Side-chain changes in a helical minibinder against phloem sap 13 kDa protein 1

The target, phloem sap 13 kDa protein 1 from Cyperoideae: MAPFPNSVKAPKKLQNPFFSQQKKKKKKKKEPKPDLNRAKMADHGNVVVVSSTQHFKEKVEEAKGANKLVVIDFTATWCPPCRFIAPVFEALSKQFPDVVFLKVDVDEQKEVAQEYEVSAMPTFAFLKDGVKIDEIVGADKTSLETKVVQYATSV

The starting binder, a minibinder of 64 residues: SDRRRERRELRRQMREVRREYRRIMREAGRGGDSPENRRMIRWARRSMEYTMRFLRRQLRELRQ

Here is the predicted structure of the unmutated complex.
Amino acid sequence: MAPFPNSVKAPKKLQNPFFSQQKKKKKKKKEPKPDLNRAKMADHGNVVVVSSTQHFKEKVEEAKGANKLVVIDFTATWCPPCRFIAPVFEALSKQFPDVVFLKVDVDEQKEVAQEYEVSAMPTFAFLKDGVKIDEIVGADKTSLETKVVQYATSV
Amino acid sequence: SDRRRERRELRRQMREVRREYRRIMREAGRGGDSPENRRMIRWARRSMEYTMRFLRRQLRELRQ
């Protein structure tokens, strides 16, 4: 307020550019924007977050039937390097919409993590025809980008 | 100058990774000696080592 409080009294605008209060419109009404916070927490680009072993198997079979590459990010909430590379994985998922990008939390999907013998996070696995053809262990951005391009454009 | 800024950012990331790793190891140590706790410690250590190896390589390439 101080700066030109007087003269530039925020006529509304300021506090209004959005009149957050129309909030009365609060975004509407009382119904909390039901998906707003969830969308923010689930903003993973085109990445599918695996919710169960069955969900994982269904996505792999879908990709196999459609002849699509699958890239899996095995991650954990306690994994600091996973935080640094997650945006790269998400950006690749938007850049390659014909590739299936899955995110698997190793503590929530222990059976899947065990099947792929994951013991360090992040680990990225590459599948073709339901079979693992390669993997990257560690938050190696350069290898992740290179291998996604390599396998997505292989004829 | 840009290389200098990039090197500083890489060093900052390395410090952050080490700090978080030490926090995880300390919390795991309070959990006692169980198979699950030992597995998490092994996995956290490996995860940190692989990532630090990559960050050190990137830092070395920026020196040239």

The site centres on the target's Trp78 and the helical residues Pro80, Pro81 and Phe84, with Ser119 to Met121 and Val137 to Asp140 alongside. The binder's first helix lies against Trp78, Pro80 and Phe84. Its second runs from Trp78 past Met121 to Asp140.

All structures and binding effects here are predictions from computer models, not measurements. Each trial alters the template, meaning the best design so far, and is compared with it. Changes always refer to the binder.

Trial 1. With E16Q, R39M and Q58H, computed binding goes down. In the template, Glu16 rests on the target's Phe84, while Arg39 and Gln58 only graze the target's Asp107 and Thr142. The variant cannot be placed reliably, so its contacts are unknown. Two charges are removed, but no single change can be blamed.

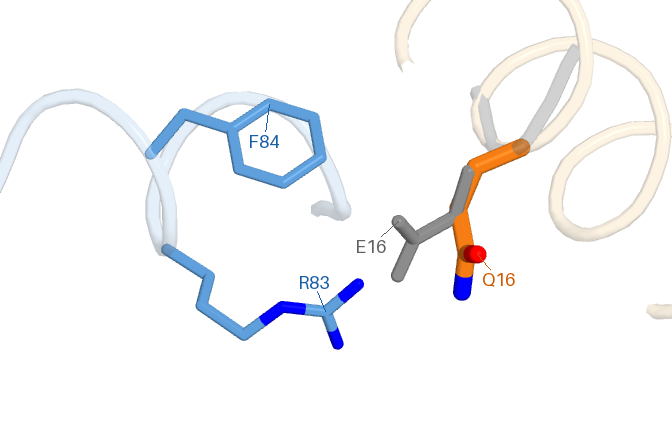
E16Q near the target's Arg83 and Phe84, with the variant laid onto the template's pose, the old side chain gray, the new one orange and target residues blue. Throughout, dashed lines are the polar contacts of just the one model drawn; the description keeps to bonds found in a majority of the models.

Trial 2. The pair E16D and E20K is expected to hurt badly. The binder's Glu16 and Glu20 lie against the target's Phe84 and Pro80, and no dependable pose emerges once they are replaced. One change shortens a side chain and the other reverses a charge near the target's Arg83, so lost packing and repulsion are both possible causes.

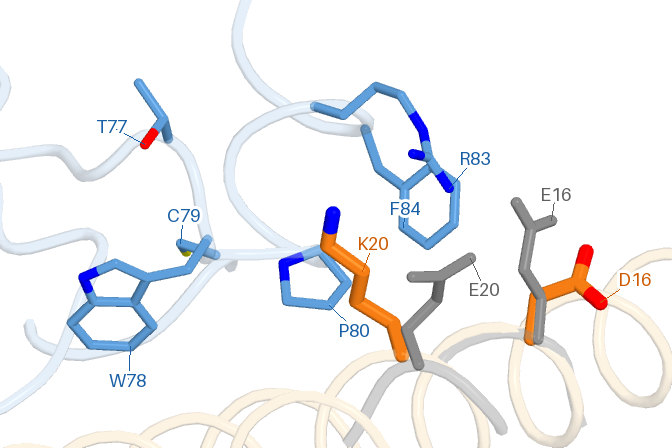
E16D and E20K, laid onto the template's pose, with the target's Trp78, Pro80, Arg83 and Phe84.

Trial 3. T51F greatly improves the modelled interface. Thr51, in the second helix, touches the target's Pro81 and hydrogen-bonds to the backbone of Ala139. Phenylalanine gives up that bond but packs against Pro81, Phe84 and Ala139 together. The pose shifts, and the binder's Met48 also reaches Pro81. Covering this nonpolar patch with a ring appears to be worth more than the hydrogen bond. The variant becomes the template.

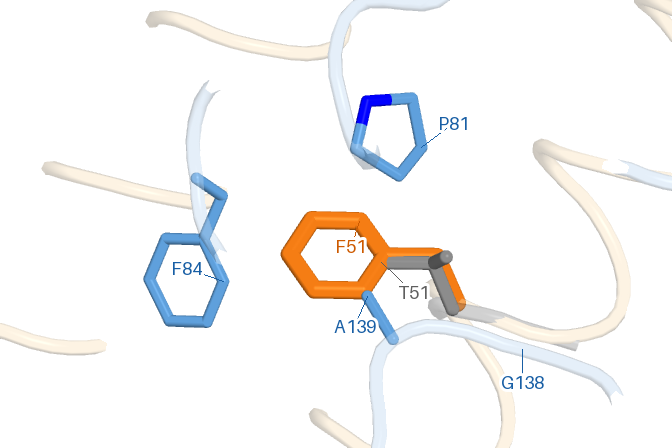
T51F among the target's Pro81, Phe84, Gly138 and Ala139.

Trial 4. Computed binding goes down steeply with E20I and S47M. In the template, Glu20 packs on the target's Pro80 and forms a salt bridge with Arg83, while Ser47 sits against Met121 and hydrogen-bonds to its backbone. Neither new side chain can supply the polar interaction it replaces. That may explain the result, although the variant's pose is too uncertain to show it.

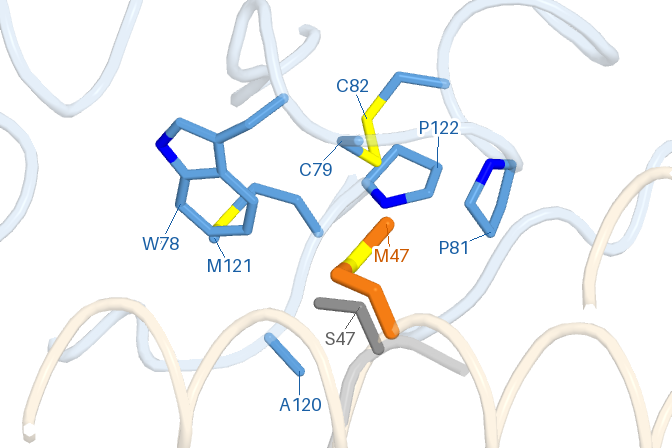
S47M, laid onto the template's pose, with the target's Trp78, Pro81, Ala120 and Met121.

Trial 5. E36Y, R46K and S47V together make the modelled interface deteriorate severely. The binder's Glu36 has no stable contact to lose, but Arg46 hydrogen-bonds to the target's Ser119, and Ser47 to the Met121 backbone. Lysine is shorter than arginine, and valine has no hydroxyl. Either could matter, and with no trustworthy pose the cause stays open.

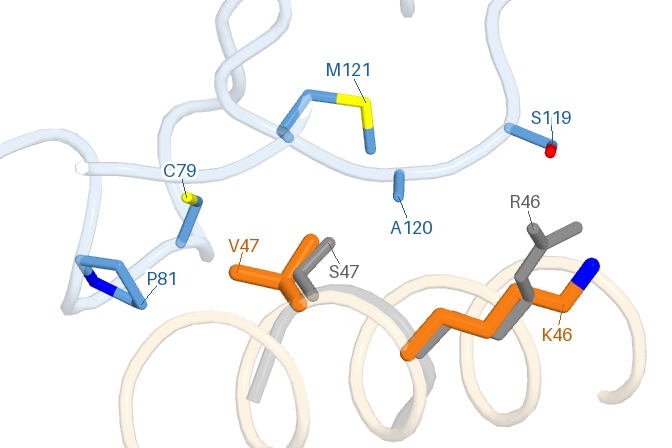
S47V and R46K, laid onto the template's pose, with the target's Ser119, Ala120 and Met121.

Trial 6. F51M is expected to hurt. Methionine keeps the target's Pro81 and finds Phe18, but leaves Phe84 and Ala139. As the pose shifts, the binder's Tyr21 settles on Pro80 and Pro81, while Ser47 loses its packing on Met121, Met48 leaves Pro81 and Arg57 loses its salt bridge with Asp140. A flexible nonpolar chain seems a poor substitute for the broad, rigid ring.

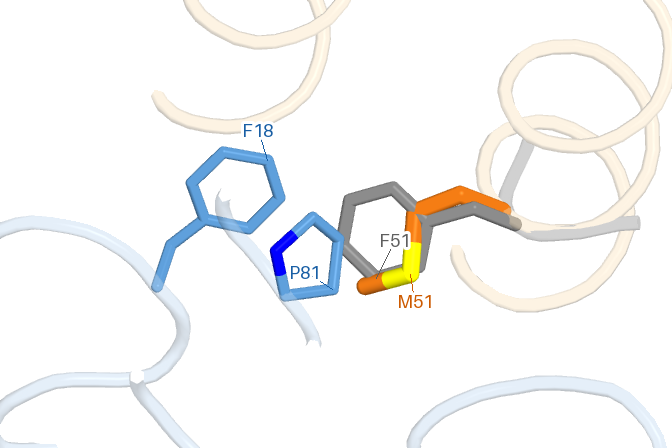
F51M with the target's Phe18 and Pro81, the template laid onto the new pose.

Trial 7. With Y21F, E36D and W43L, computed binding goes up. Tyr21 only brushes the target's Pro80, whereas Phe21 packs on both Pro80 and Pro81, a natural pairing of aromatic and proline rings. Leu43 keeps the tryptophan's contacts with Trp78, Ser119 and Met121 but releases Val106 and Val118. Asp36 comes just within reach of the target's Lys110. Elsewhere, the binder's Arg39 gains a hydrogen bond to the Val106 backbone and lies along Lys110, while Met48 leaves Pro81. The credit cannot be divided, and all three changes enter the template.

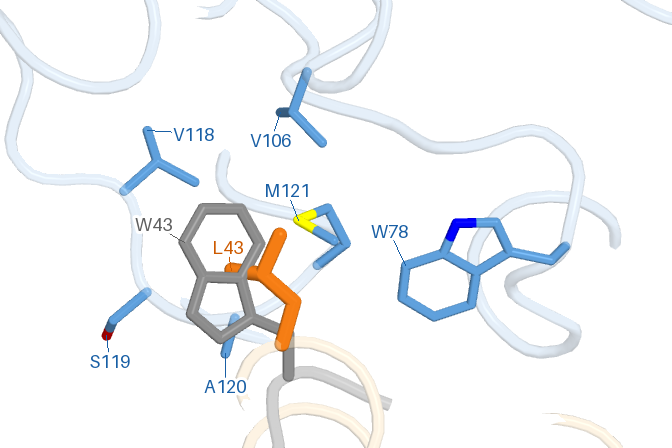
W43L with the target's Trp78, Val106 and Val118 to Met121.

Trial 8. The modelled interface deteriorates sharply with I24F. Ile24, in the first helix, touches the target's Trp78 and Pro80, but phenylalanine holds only Trp78. The binder's Phe21 also comes off both prolines, a loss that new packing of its Gln13 on Phe84 does not offset. The larger side chain probably keeps this part of the helix from seating closely.

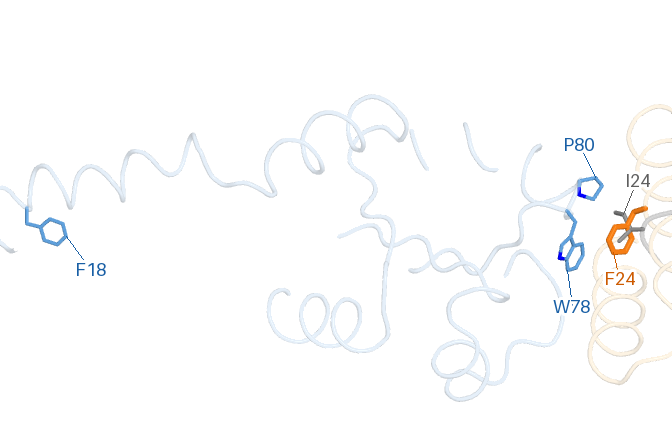
I24F with the target's Phe18, Trp78 and Pro80.

Trial 9. N37F, R39M and F51Q send computed binding down. Position 37 makes no lasting contact before or after. Arg39 has a hydrogen bond to the target's Val106 backbone, a salt bridge with Asp107 and packing on Lys110, and methionine keeps none of them. In a shifted pose, Gln51 touches Pro81 and Ala139 and restores the backbone hydrogen bond once made by threonine, but misses Phe84. The losses at either 39 or 51 could be responsible.

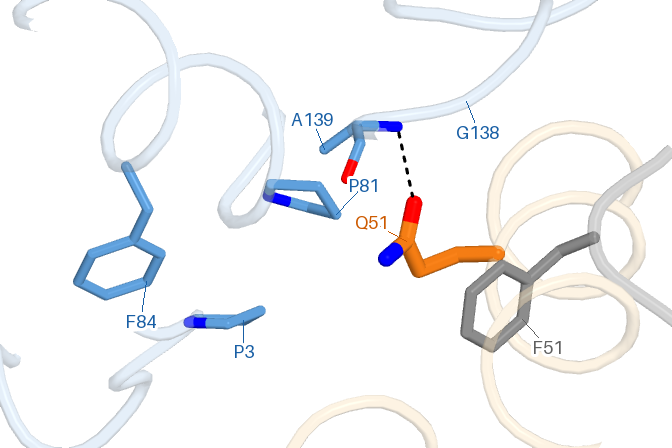
F51Q with the target's Pro81, Phe84, Gly138 and Ala139.

Trial 10. S47L alone is expected to hurt a great deal. Ser47 fits against the target's Ala120 and Met121 and hydrogen-bonds to the Met121 backbone. Leucine makes no stable contact, and the binder adopts a different pose. The position seems to need a small polar side chain, which also fits the variants carrying methionine or valine here.

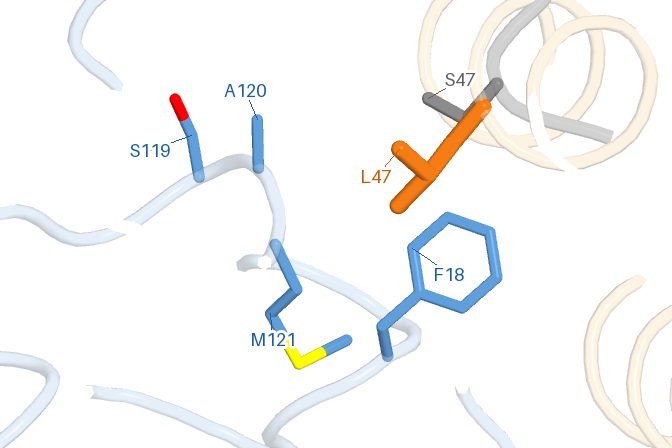
S47L with the target's Phe18, Ser119, Ala120 and Met121, the template laid onto the new pose.

Trial 11. Computed binding goes far down with L43M and F54M. Met43 keeps the leucine's partners and adds the target's Val106 and Val118. Met54 stays on Asp140, as Phe54 does, and adds Ala139. These local gains do not explain the result. The likelier clue is on the other helix, where the binder's Phe21 loses Pro80 and Pro81.

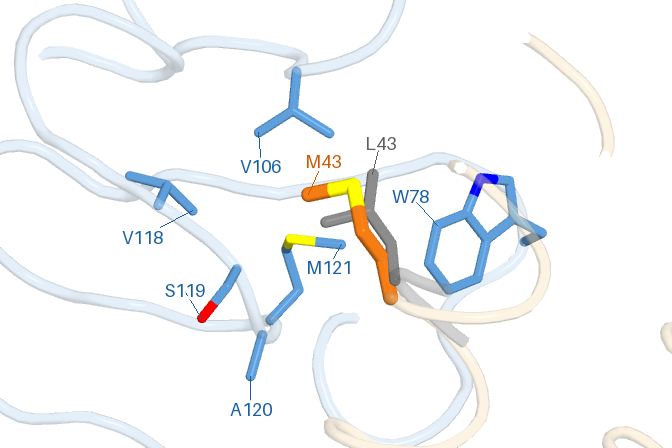
L43M with the target's Trp78, Val106 and Val118 to Met121.

Trial 12. Under F21L, E27R and D36N, the modelled interface deteriorates greatly. Leu21 does not hold the target's Pro80 and Pro81 as Phe21 does, although the binder's Met48 picks up Pro80. Position 27 has no regular partner in either form, and Asn36, like Asp36, merely skims Lys110. Loss of the ring is the most visible cause, but the changes in charge may contribute.

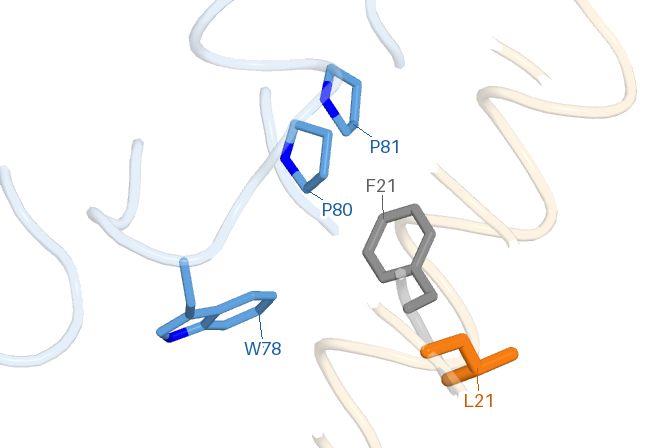
F21L with the target's Trp78, Pro80 and Pro81.

Trial 13. D36N with A44T is expected to hurt considerably. Asn36 loses the aspartate's faint contact with the target's Lys110, and Thr44 packs on Trp78 just as Ala44 does. The binder's Met48 gains Pro81, but on the first helix Phe21 leaves both prolines and Ile24 leaves Trp78. A branched residue at 44 may crowd the fit around the tryptophan, though its effect is not isolated.

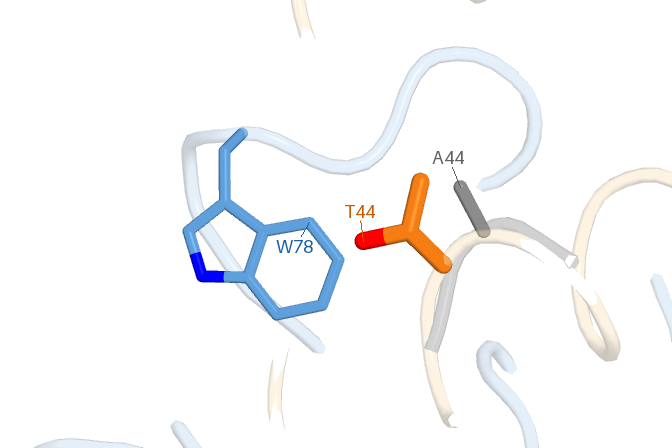
A44T against the target's Trp78.

Trial 14. N37F, R39H and M40W bring computed binding down heavily. Position 37 again stays clear of the target, and His39 retains none of the arginine's contacts with Val106, Asp107 and Lys110. Trp40 replaces methionine against the target's Trp78. The pose shifts, bringing the binder's Phe54 onto Phe84 but taking Phe21 off the prolines and Ile24 off Trp78. Both the bulk at 40 and the missing arginine are plausible causes.

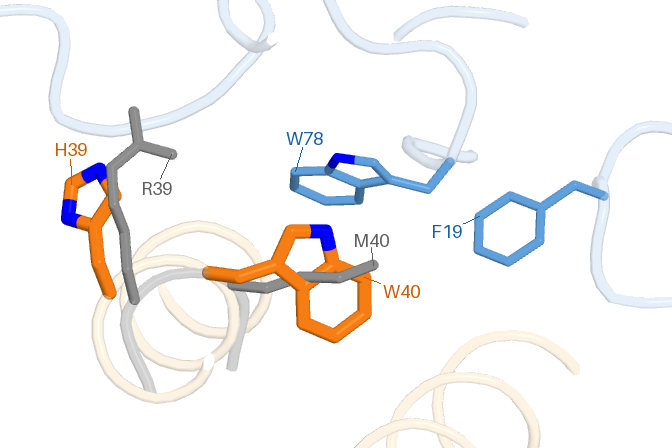
M40W and R39H with the target's Phe19 and Trp78, the template laid onto the new pose.

Trial 15. The modelled interface deteriorates a great deal with A28E, A44I and Y50F. Position 28 makes no sustained contact either way. Ile44 still touches the target's Trp78, and Phe50 keeps the tyrosine's packing on Ala120 and Val137. Yet the pose shifts, and although the binder's Phe54 gains Phe84, Arg39 loses its bonds to Val106 and Asp107. As with threonine, extra bulk at 44 is a suspect rather than a proven cause.

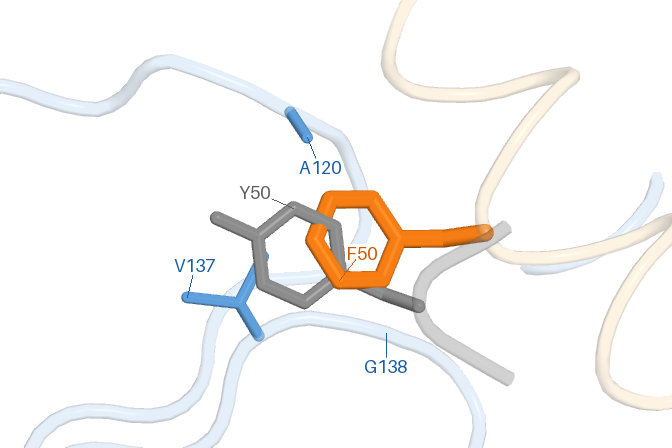
Y50F with the target's Ala120, Val137 and Gly138.

Trial 16. M40K and Y50I are expected to help. Lys40 packs on the target's Trp78 as methionine does, presumably through the hydrocarbon part of its chain. Ile50 keeps Val137, a good match for an aliphatic side chain, and lets go of Ala120. On the first helix, the binder's Gln13 gains Phe84 and Val17 gains Pro80. Closer seating of that helix may explain the benefit, which cannot be assigned to either change alone. Both are kept.

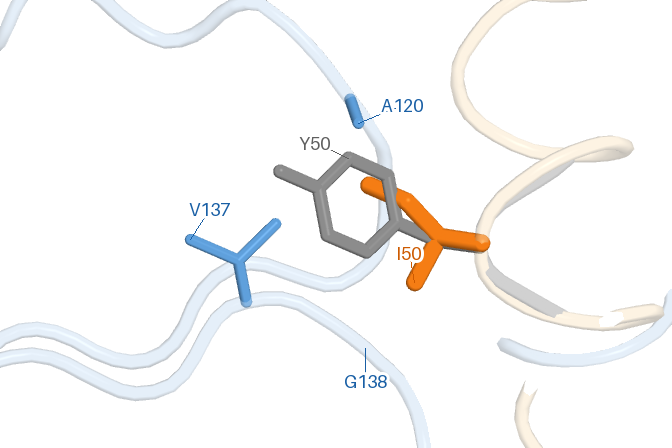
Y50I with the target's Ala120, Val137 and Gly138, the template laid onto the new pose.

The best design overall is that of trial 16, which carries Y21F, E36D, M40K, W43L, Y50I and T51F. Its computed binding is far above that of the starting binder, and its interface is modelled with confidence.

Its sequence: SDRRRERRELRRQMREVRREFRRIMREAGRGGDSPDNRRKIRLARRSMEIFMRFLRRQLRELRQ

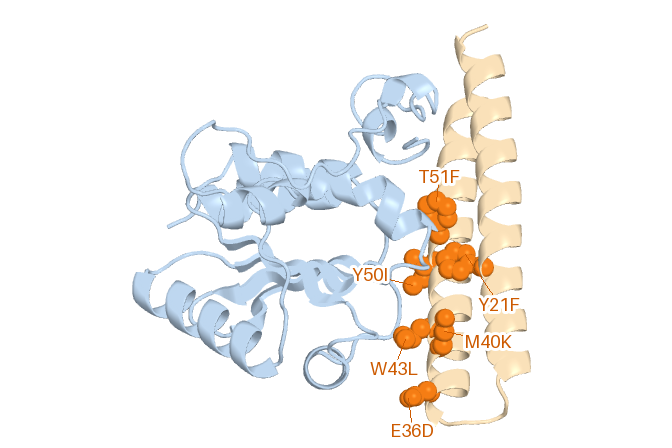
The final complex, with the target pale blue, the binder pale orange and the side chains that differ from the start as orange spheres.

The predictions favor a binder that covers the target's Pro80, Pro81 and Phe84 from both helices. Phenylalanine at binder position 51 has the clearest support, outperforming threonine and methionine in single changes. Phenylalanine at 21 covers the prolines, and its contact with them disappears in several of the poorest variants. Around the target's Trp78, the models favor modest side chains: isoleucine at 24 and, on evidence from combined changes, slender lysine at 40, leucine at 43 and alanine at 44. Isoleucine at 50 suffices against Val137.

The favored polar anchor is the binder's Ser47, bonded to the target's Met121 backbone. Less directly, the predictions support Glu20 paired with the target's Arg83, and Arg39 reaching Val106 and Asp107. They weigh against a larger nonpolar residue at 47, added bulk around Trp78, removal of those charged partners, and any local gain in contact that lifts the first helix off the prolines.